Scientist: The starting design is a nanobody against a DUF192 domain-containing protein from Actinomycetota.

Target: MPWLLLEEKVLSSIEIGSNKSFVGQSIHSEGESEETQLVMSTKLIHTFGKVESMDFVFLDESFKILEIKTLAPSRIRFSPLKTKSIVKTNEGNALRWGVQADDILEIRS

Nanobody: QVQLQESGGGLVQAGESLRLSCAASGGTINDYAVGWFRQAPGKEREFVASIRAGSDRTYAMDFVKGRFTISRDNSKNTLYLQMNSLKPEDTAVYYCAAGSPYRNLRSVEEVDYWGQGTQVTVSS

Predicted complex (target, then binder):
């Protein structure tokens, strides 16, 4: 339902995360949640329990991209300073979207 | 490790056109932000134009806007710079550059890989 955009271009549908989904361990949420999720920032990001690499797009409070990282399975990294939310998606999506640091993203319903 | 090789430079008269090519090897050009920089004698290397990885979005500096066109041919793994209406002040060594797909390629600090350069000389 919500859409992720860059300058009027639709990049993807996006699921808005909640506290209930921050662990991502529900059987009913495997793959059936959107490939692309917006979640609240944490100090650490990780890919434990994943079999494929994932792209992480780190956003400040204005939805400006701070950094983009791709993590192989079973990795852990620190989130950049000033991160307020994170777009999590399958590896390759950030490249396909053509997004870069300092781009300002938008979510529309 | 991507390697970049420029070609197409030379001596032209003001008002003429020239097309530069940058062949990439050891990597896929579409996986990088790629672009052109130039360095005139006695000056710092300056950004000219770039294309984002994975898309056709381009950016060019105002001093070349409307005259230079950057393009990429993924099937040939090659970056181009079409330079029209050349002026003597465009005289410089032109460098192909590649960097992270996720950062703007607009300054020398963002460049991970440089070509060897090709000389463009525009006589009046």
């Amino acid at each position: 339902m919500p859409w992720l955009l860059l300058e009027e271009k639709v990049l993807s549908s996006i699921e808005i995360g909640s506290n209930k989904s921050f662990v991502g361990q529900s059987i009913h949420s495997e793959g059936e949640s959107e490939e692309t999720q917006l979640v609240m920032s944490t100090k650490l990001i990780h890919t434990f329990g994943k079999v494929e690499s994932m792209d992480f797009v780190f956003l400040d409070e204005s939805f400006k991209i701070l950094e983009i990282k791709t993590l192989a399975p079973s990795r852990i990294r620190f989130s950049p300073l000033k991160t307020k939310s994170i777009v999590k998606t399958n590896e390759g999506n950030a490249l396909r979207w053509g997004v870069q640091a300092d781009d300002i993203l938008e979510i529309r319903s | 490790q991507v390697q970049l090789q420029e070609s197409g430079g030379g001596l032209v008269q003001a008002g003429e056109s020239l097309r530069l090519s940058c062949a990439a090897s050891g990597g896929t050009i579409n996986d990088y932000a790629v672009g052109w920089f130039r360095q005139a004698p006695g000056k710092e290397r300056e950004f000219v134009a770039s294309i984002r990885a994975g898309s056709d979005r381009t950016y060019a500096m105002d001093f070349v806007k409307g005259r230079f066109t950057i393009s990429r041919d993924n099937s040939k793994n090659t970056l181009y710079l079409q330079m029209n209406s050349l002026k003597p002040e465009d005289t410089a060594v032109y460098y192909c550059a590649a960097g992270s797909p996720y950062r703007n390629l607009r300054s020398v600090e963002e460049v991970d890989y440089w070509g060897q350069g090709t000389q463009v000389t525009v006589s009046s």

How does it sit?

Colleague: Numbering sequentially along each chain, CDR2's Arg52 hydrogen-bonds to target Gln100 and the Gly98 backbone, packs against Gln100 and salt-bridges to target Asp103. Arg57 pairs with target Glu7. In CDR3, the backbones of Pro101 and Arg103 hydrogen-bond to target Gln100, while Tyr102 rests against target Ile68 and Ala94 and bonds backbone to backbone with Ala101. All structures and binding changes here are computed predictions, not observations.

Scientist: Binder Gly54 grazes target Leu95 and Arg96, and Arg103 has that backbone bond. Rate G54E/R103Y: does the prediction say helps, hurts or neutral?

Colleague: Hurts badly. No reliable pose emerges, so contacts cannot explain it.

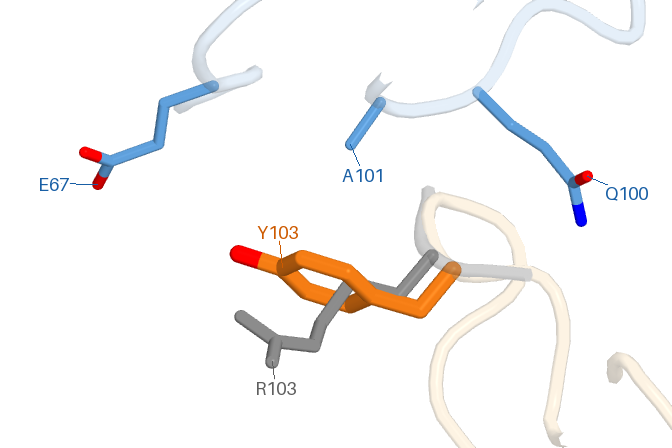
R103Y near target Glu67, Gln100 and Ala101, with the old side chain gray, the new orange and the target blue. Each close-up shows one of several predicted models, with close polar atoms joined by dashes; some don't hold up in repeat predictions, and the text doesn't count them.

Scientist: Binder Ala53 brushes target Leu95 and Gly98. Tighter or looser predicted binding after A53W/R103N?

Colleague: Much looser, with no dependable placement. Tryptophan may be too bulky, but either change could be responsible.

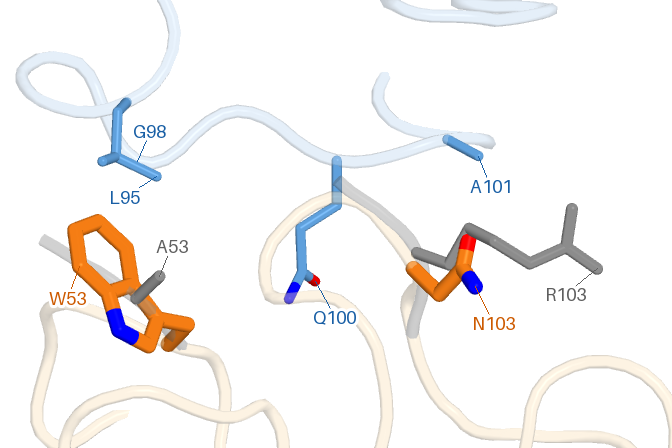
A53W/R103N near target Leu95, Gly98, Gln100 and Ala101.

Scientist: Binder Ala33 skims target Gln100. What does A33G/G54L do to predicted affinity?

Colleague: Lowers it sharply, again without a settled pose. Leucine might crowd the spot glycine occupied.

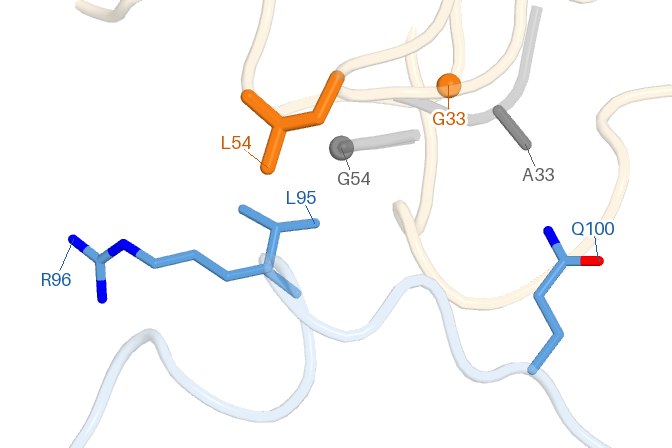
A33G/G54L near target Leu95, Arg96 and Gln100.

Scientist: Asn30, in CDR1, just reaches target Leu95. How does N30G rate?

Colleague: It is predicted to help, and becomes the reference. Glycine makes the same faint contact, so the interface doesn't explain the gain; extra backbone freedom might.

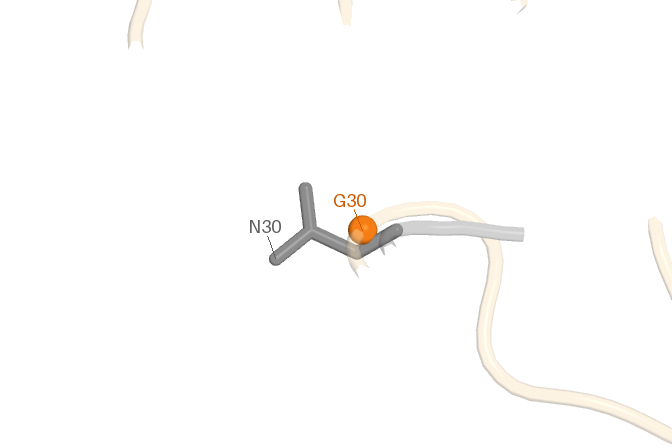
N30G, with no target residue close enough to draw.

Scientist: Tighter or looser after A33E/R52Y, which replaces binder Ala33 and Arg52, with its links to target Gly98, Gln100 and Asp103?

Colleague: Far looser in the prediction, and the pose is uncertain. Tyrosine cannot supply arginine's salt bridge, though the glutamate may also matter.

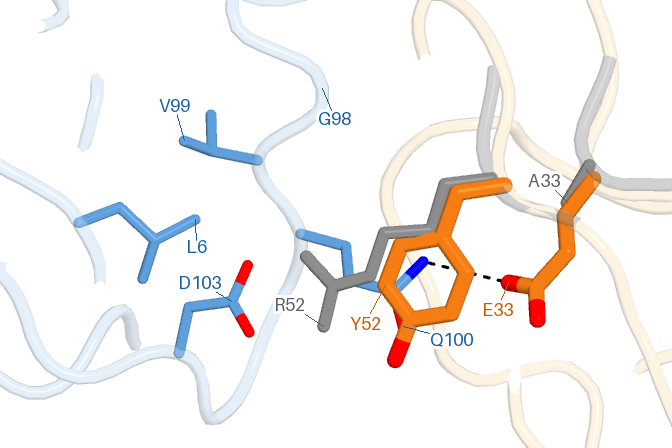
A33E/R52Y near target Gly98, Gln100 and Asp103.

Scientist: Binder Gly30 and Gly54 both graze target Leu95, the latter also Arg96 and Gly98. What does G30S/G54S do to affinity?

Colleague: Nothing meaningful; predicted affinity holds steady. Ser54 hydrogen-bonds to the target Leu95 backbone and binder Asp31 settles against that leucine, but any benefit may be offset by losing the glycines. The reference stays.

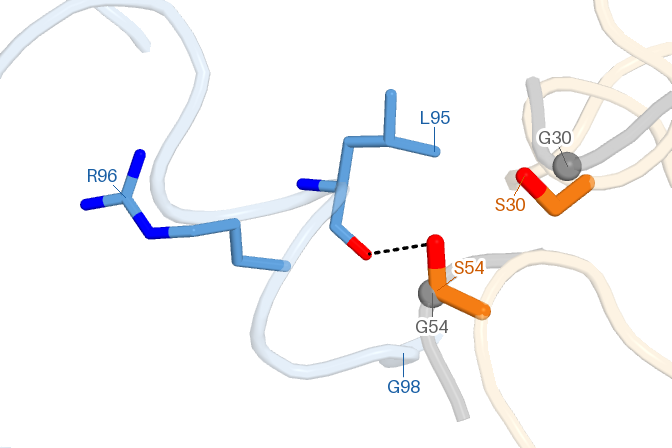
G30S/G54S near target Leu95, Arg96 and Gly98.

Scientist: Binder Arg57 lies against target Leu6 and pairs with Glu7; Arg103 still bonds to Gln100. Rate R57K/R103G.

Colleague: Predicted to hurt greatly, leaving no trustworthy pose. Lysine keeps the charge, so perhaps arginine's shape matters, or glycine loosens CDR3.

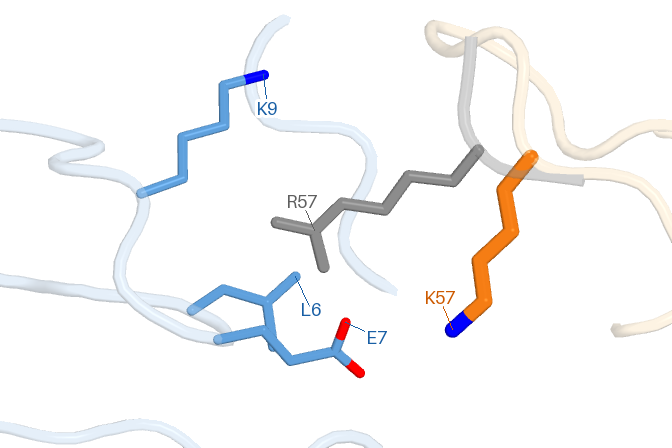
R57K near target Leu6, Glu7 and Lys9.

Scientist: Tighter or looser after R57D/Y102K, changing that same arginine and the tyrosine against target Ile68 and Ala94?

Colleague: Much looser, by prediction, with no clear pose. Aspartate could repel target Glu7, and lysine probably suits that nonpolar patch poorly.

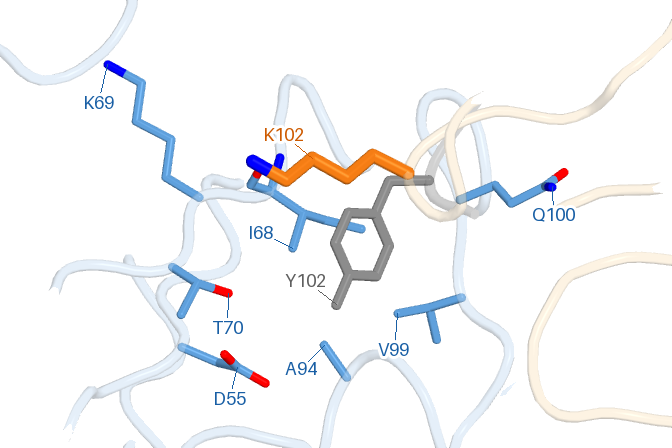
Y102K, laid onto the earlier design's pose, near target Ile68, Thr70 and Ala94.

Scientist: Beside binder Arg103, Asn104 lightly touches target Gln100 and Ala101. What does R103V/N104P do to predicted affinity?

Colleague: Raises it greatly, making this the reference. Val103 keeps the backbone bond to target Gln100, and Pro104 nestles against Gln100 and Ala101. Proline may stiffen the loop in a useful shape, though the changes share the credit.

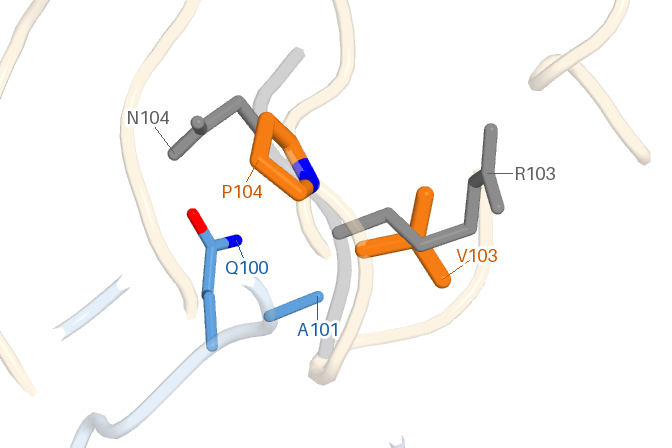
R103V/N104P near target Gln100 and Ala101.

Scientist: Binder Asp31 brushes target Leu95, and Arg52 retains its network. Rate D31T/R52L.

Colleague: It hurts the prediction badly. Thr31 packs against target Leu95 and Arg57 reaches target Asp103, but Leu52 only leans on Gln100. Binder Pro101 and Val103 also lose their backbone bonds to Gln100, suggesting Arg52 helps position it.

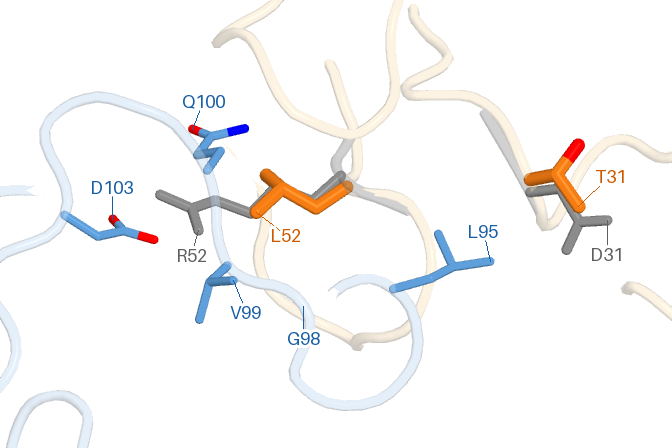
D31T/R52L near target Leu95, Gly98, Gln100 and Asp103.

Scientist: Tighter or looser predicted binding after R52T/V103H, replacing that arginine and the valine bonded to target Gln100?

Colleague: Looser. His103 preserves the backbone bond, while Thr52 merely packs against target Gln100. Binder Arg57 picks up links to target Gly98 and Asp103, apparently an incomplete substitute.

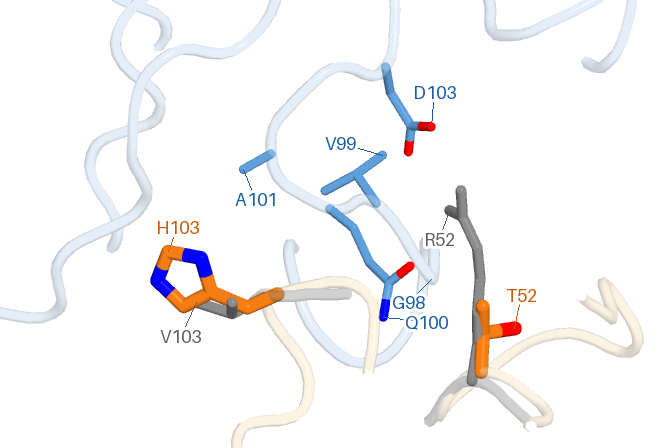
R52T/V103H near target Gly98, Gln100, Ala101 and Asp103.

Scientist: Binder Ser55 has no steady contact, and Asp31 still skims target Leu95. What does D31N/S55V do to predicted affinity?

Colleague: Raises it, so this is now the reference. Asn31 stays peripheral, and Val55 sits against target Gly98, although binder Pro101 and Tyr102 stop packing against Leu95. Glycine's exposed backbone plausibly suits a compact nonpolar neighbor, but removing the aspartate's charge could contribute too.

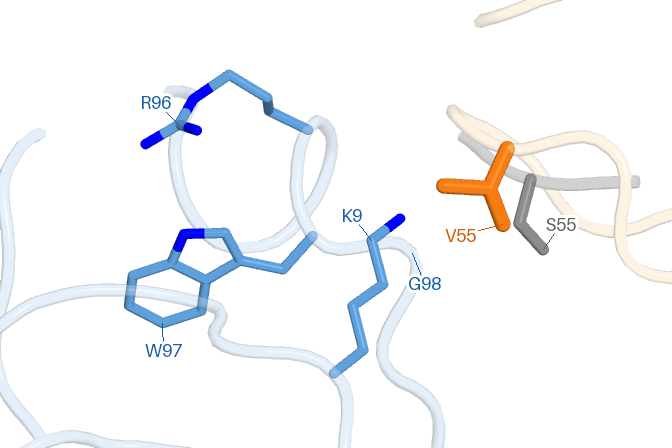
S55V near target Lys9, Arg96, Trp97 and Gly98.

Scientist: Binder Gly54 grazes target Leu95 and Arg96, and Arg57 pairs with Glu7. Rate G54P/R57N.

Colleague: Predicted to hurt severely. Pro54 meets target Arg96, and binder Asn31, Pro101 and Tyr102 pack against Leu95. But Asn57 makes no lasting contact and Val55 leaves target Gly98. The lost salt bridge or a reshaped CDR2 probably outweighs the added packing.

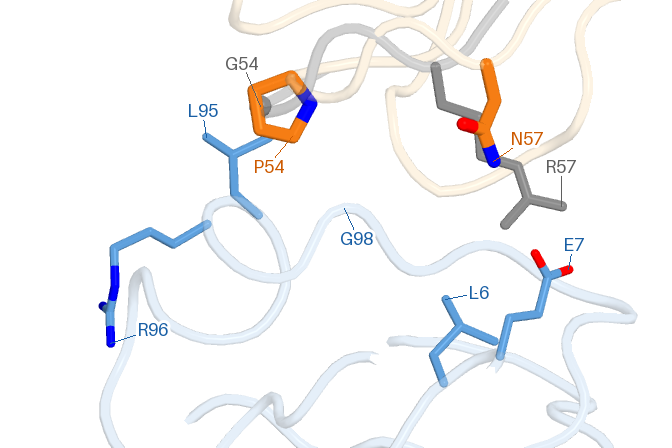
G54P/R57N near target Glu7, Leu95, Arg96 and Gly98.

Scientist: Binder Asn31 brushes target Leu95, and Tyr102 covers Ile68 and Ala94. Tighter or looser predicted binding after N31D/Y102R?

Colleague: Far looser. Asp31 remains marginal. Arg102 keeps the bond to target Ala101, packs against Ile68 and hydrogen-bonds to its backbone and to Thr70. Yet the packing against Ala94 goes, as does binder Pro104's against Gln100. Polar bonds seem a poor exchange for the ring, though the restored aspartate may cost something.

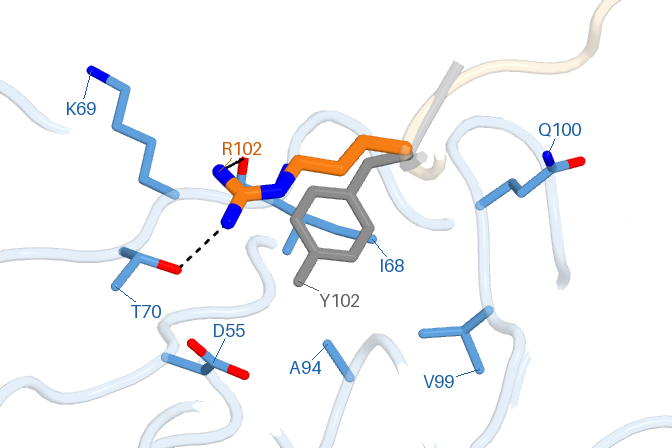
Y102R near target Ile68, Thr70, Ala94 and Gln100.

Scientist: Binder Arg52 and Val55 both contact target Gly98. What does R52I/V55N do to predicted affinity?

Colleague: Lowers it steeply. Ile52 packs against target Gly98 and Gln100 without polar bonds, and Asn55 only skims Trp97 and Gly98. Binder Arg57 again links to target Gly98 and Asp103, and Pro101 regains Leu95, evidently without compensating.

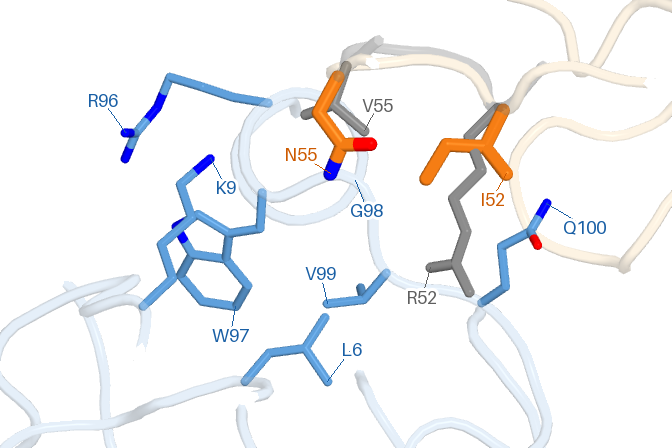
R52I/V55N near target Trp97, Gly98 and Gln100.

Scientist: Binder Tyr102 and Val103 bond through their backbones to target Ala101 and Gln100 respectively. Rate Y102M/V103L.

Colleague: A large predicted loss, with no reliable pose. Both replacements are nonpolar, so shape may matter as well as greasiness.

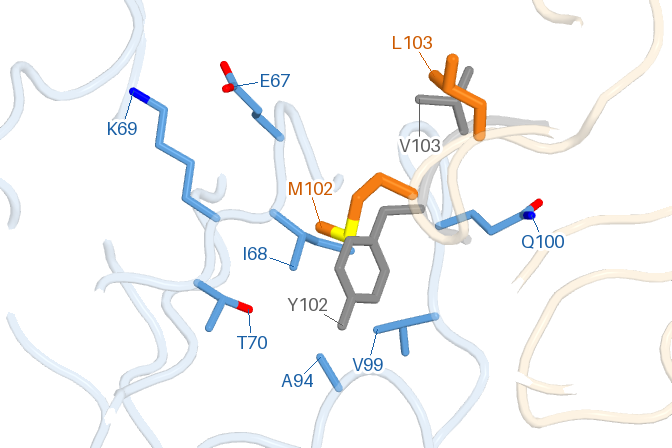
Y102M/V103L, laid onto the earlier design's pose, near target Ile68, Ala94 and Gln100.

Scientist: Which design comes out best?

Colleague: The one carrying N30G/D31N/S55V/R103V/N104P. It is predicted to bind far better than the start, with a confidently modelled interface.

Its sequence: QVQLQESGGGLVQAGESLRLSCAASGGTIGNYAVGWFRQAPGKEREFVASIRAGVDRTYAMDFVKGRFTISRDNSKNTLYLQMNSLKPEDTAVYYCAAGSPYVPLRSVEEVDYWGQGTQVTVSS

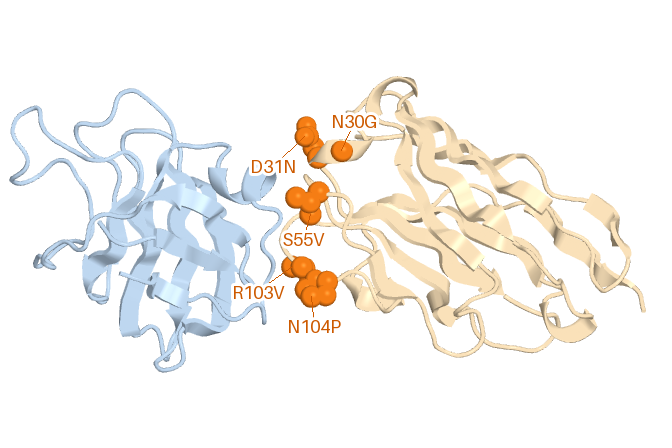
The final complex, target pale blue and binder pale orange, with side chains that differ from the start as orange spheres.

Scientist: So what does this target want from a binder?

Colleague: The predictions favor a grip on the target loop around Gln100. In CDR2, that means arginine at 52 for target Gly98, Gln100 and Asp103, arginine at 57 for Glu7, and compact valine at 55 against Gly98. In CDR3, they favor tyrosine at 102 over target Ile68 and Ala94, flanked by Pro101 and Val103, whose backbones bond to Gln100, with Pro104 packed alongside. At the edge, they prefer glycine at 30 and accept asparagine at 31.

They argue against replacing Arg52, Arg57 or Tyr102, or putting anything larger than serine at 54, though those changes always came paired with another. Extra contacts alone don't ensure better predicted binding, especially when existing salt bridges or ring packing are given up.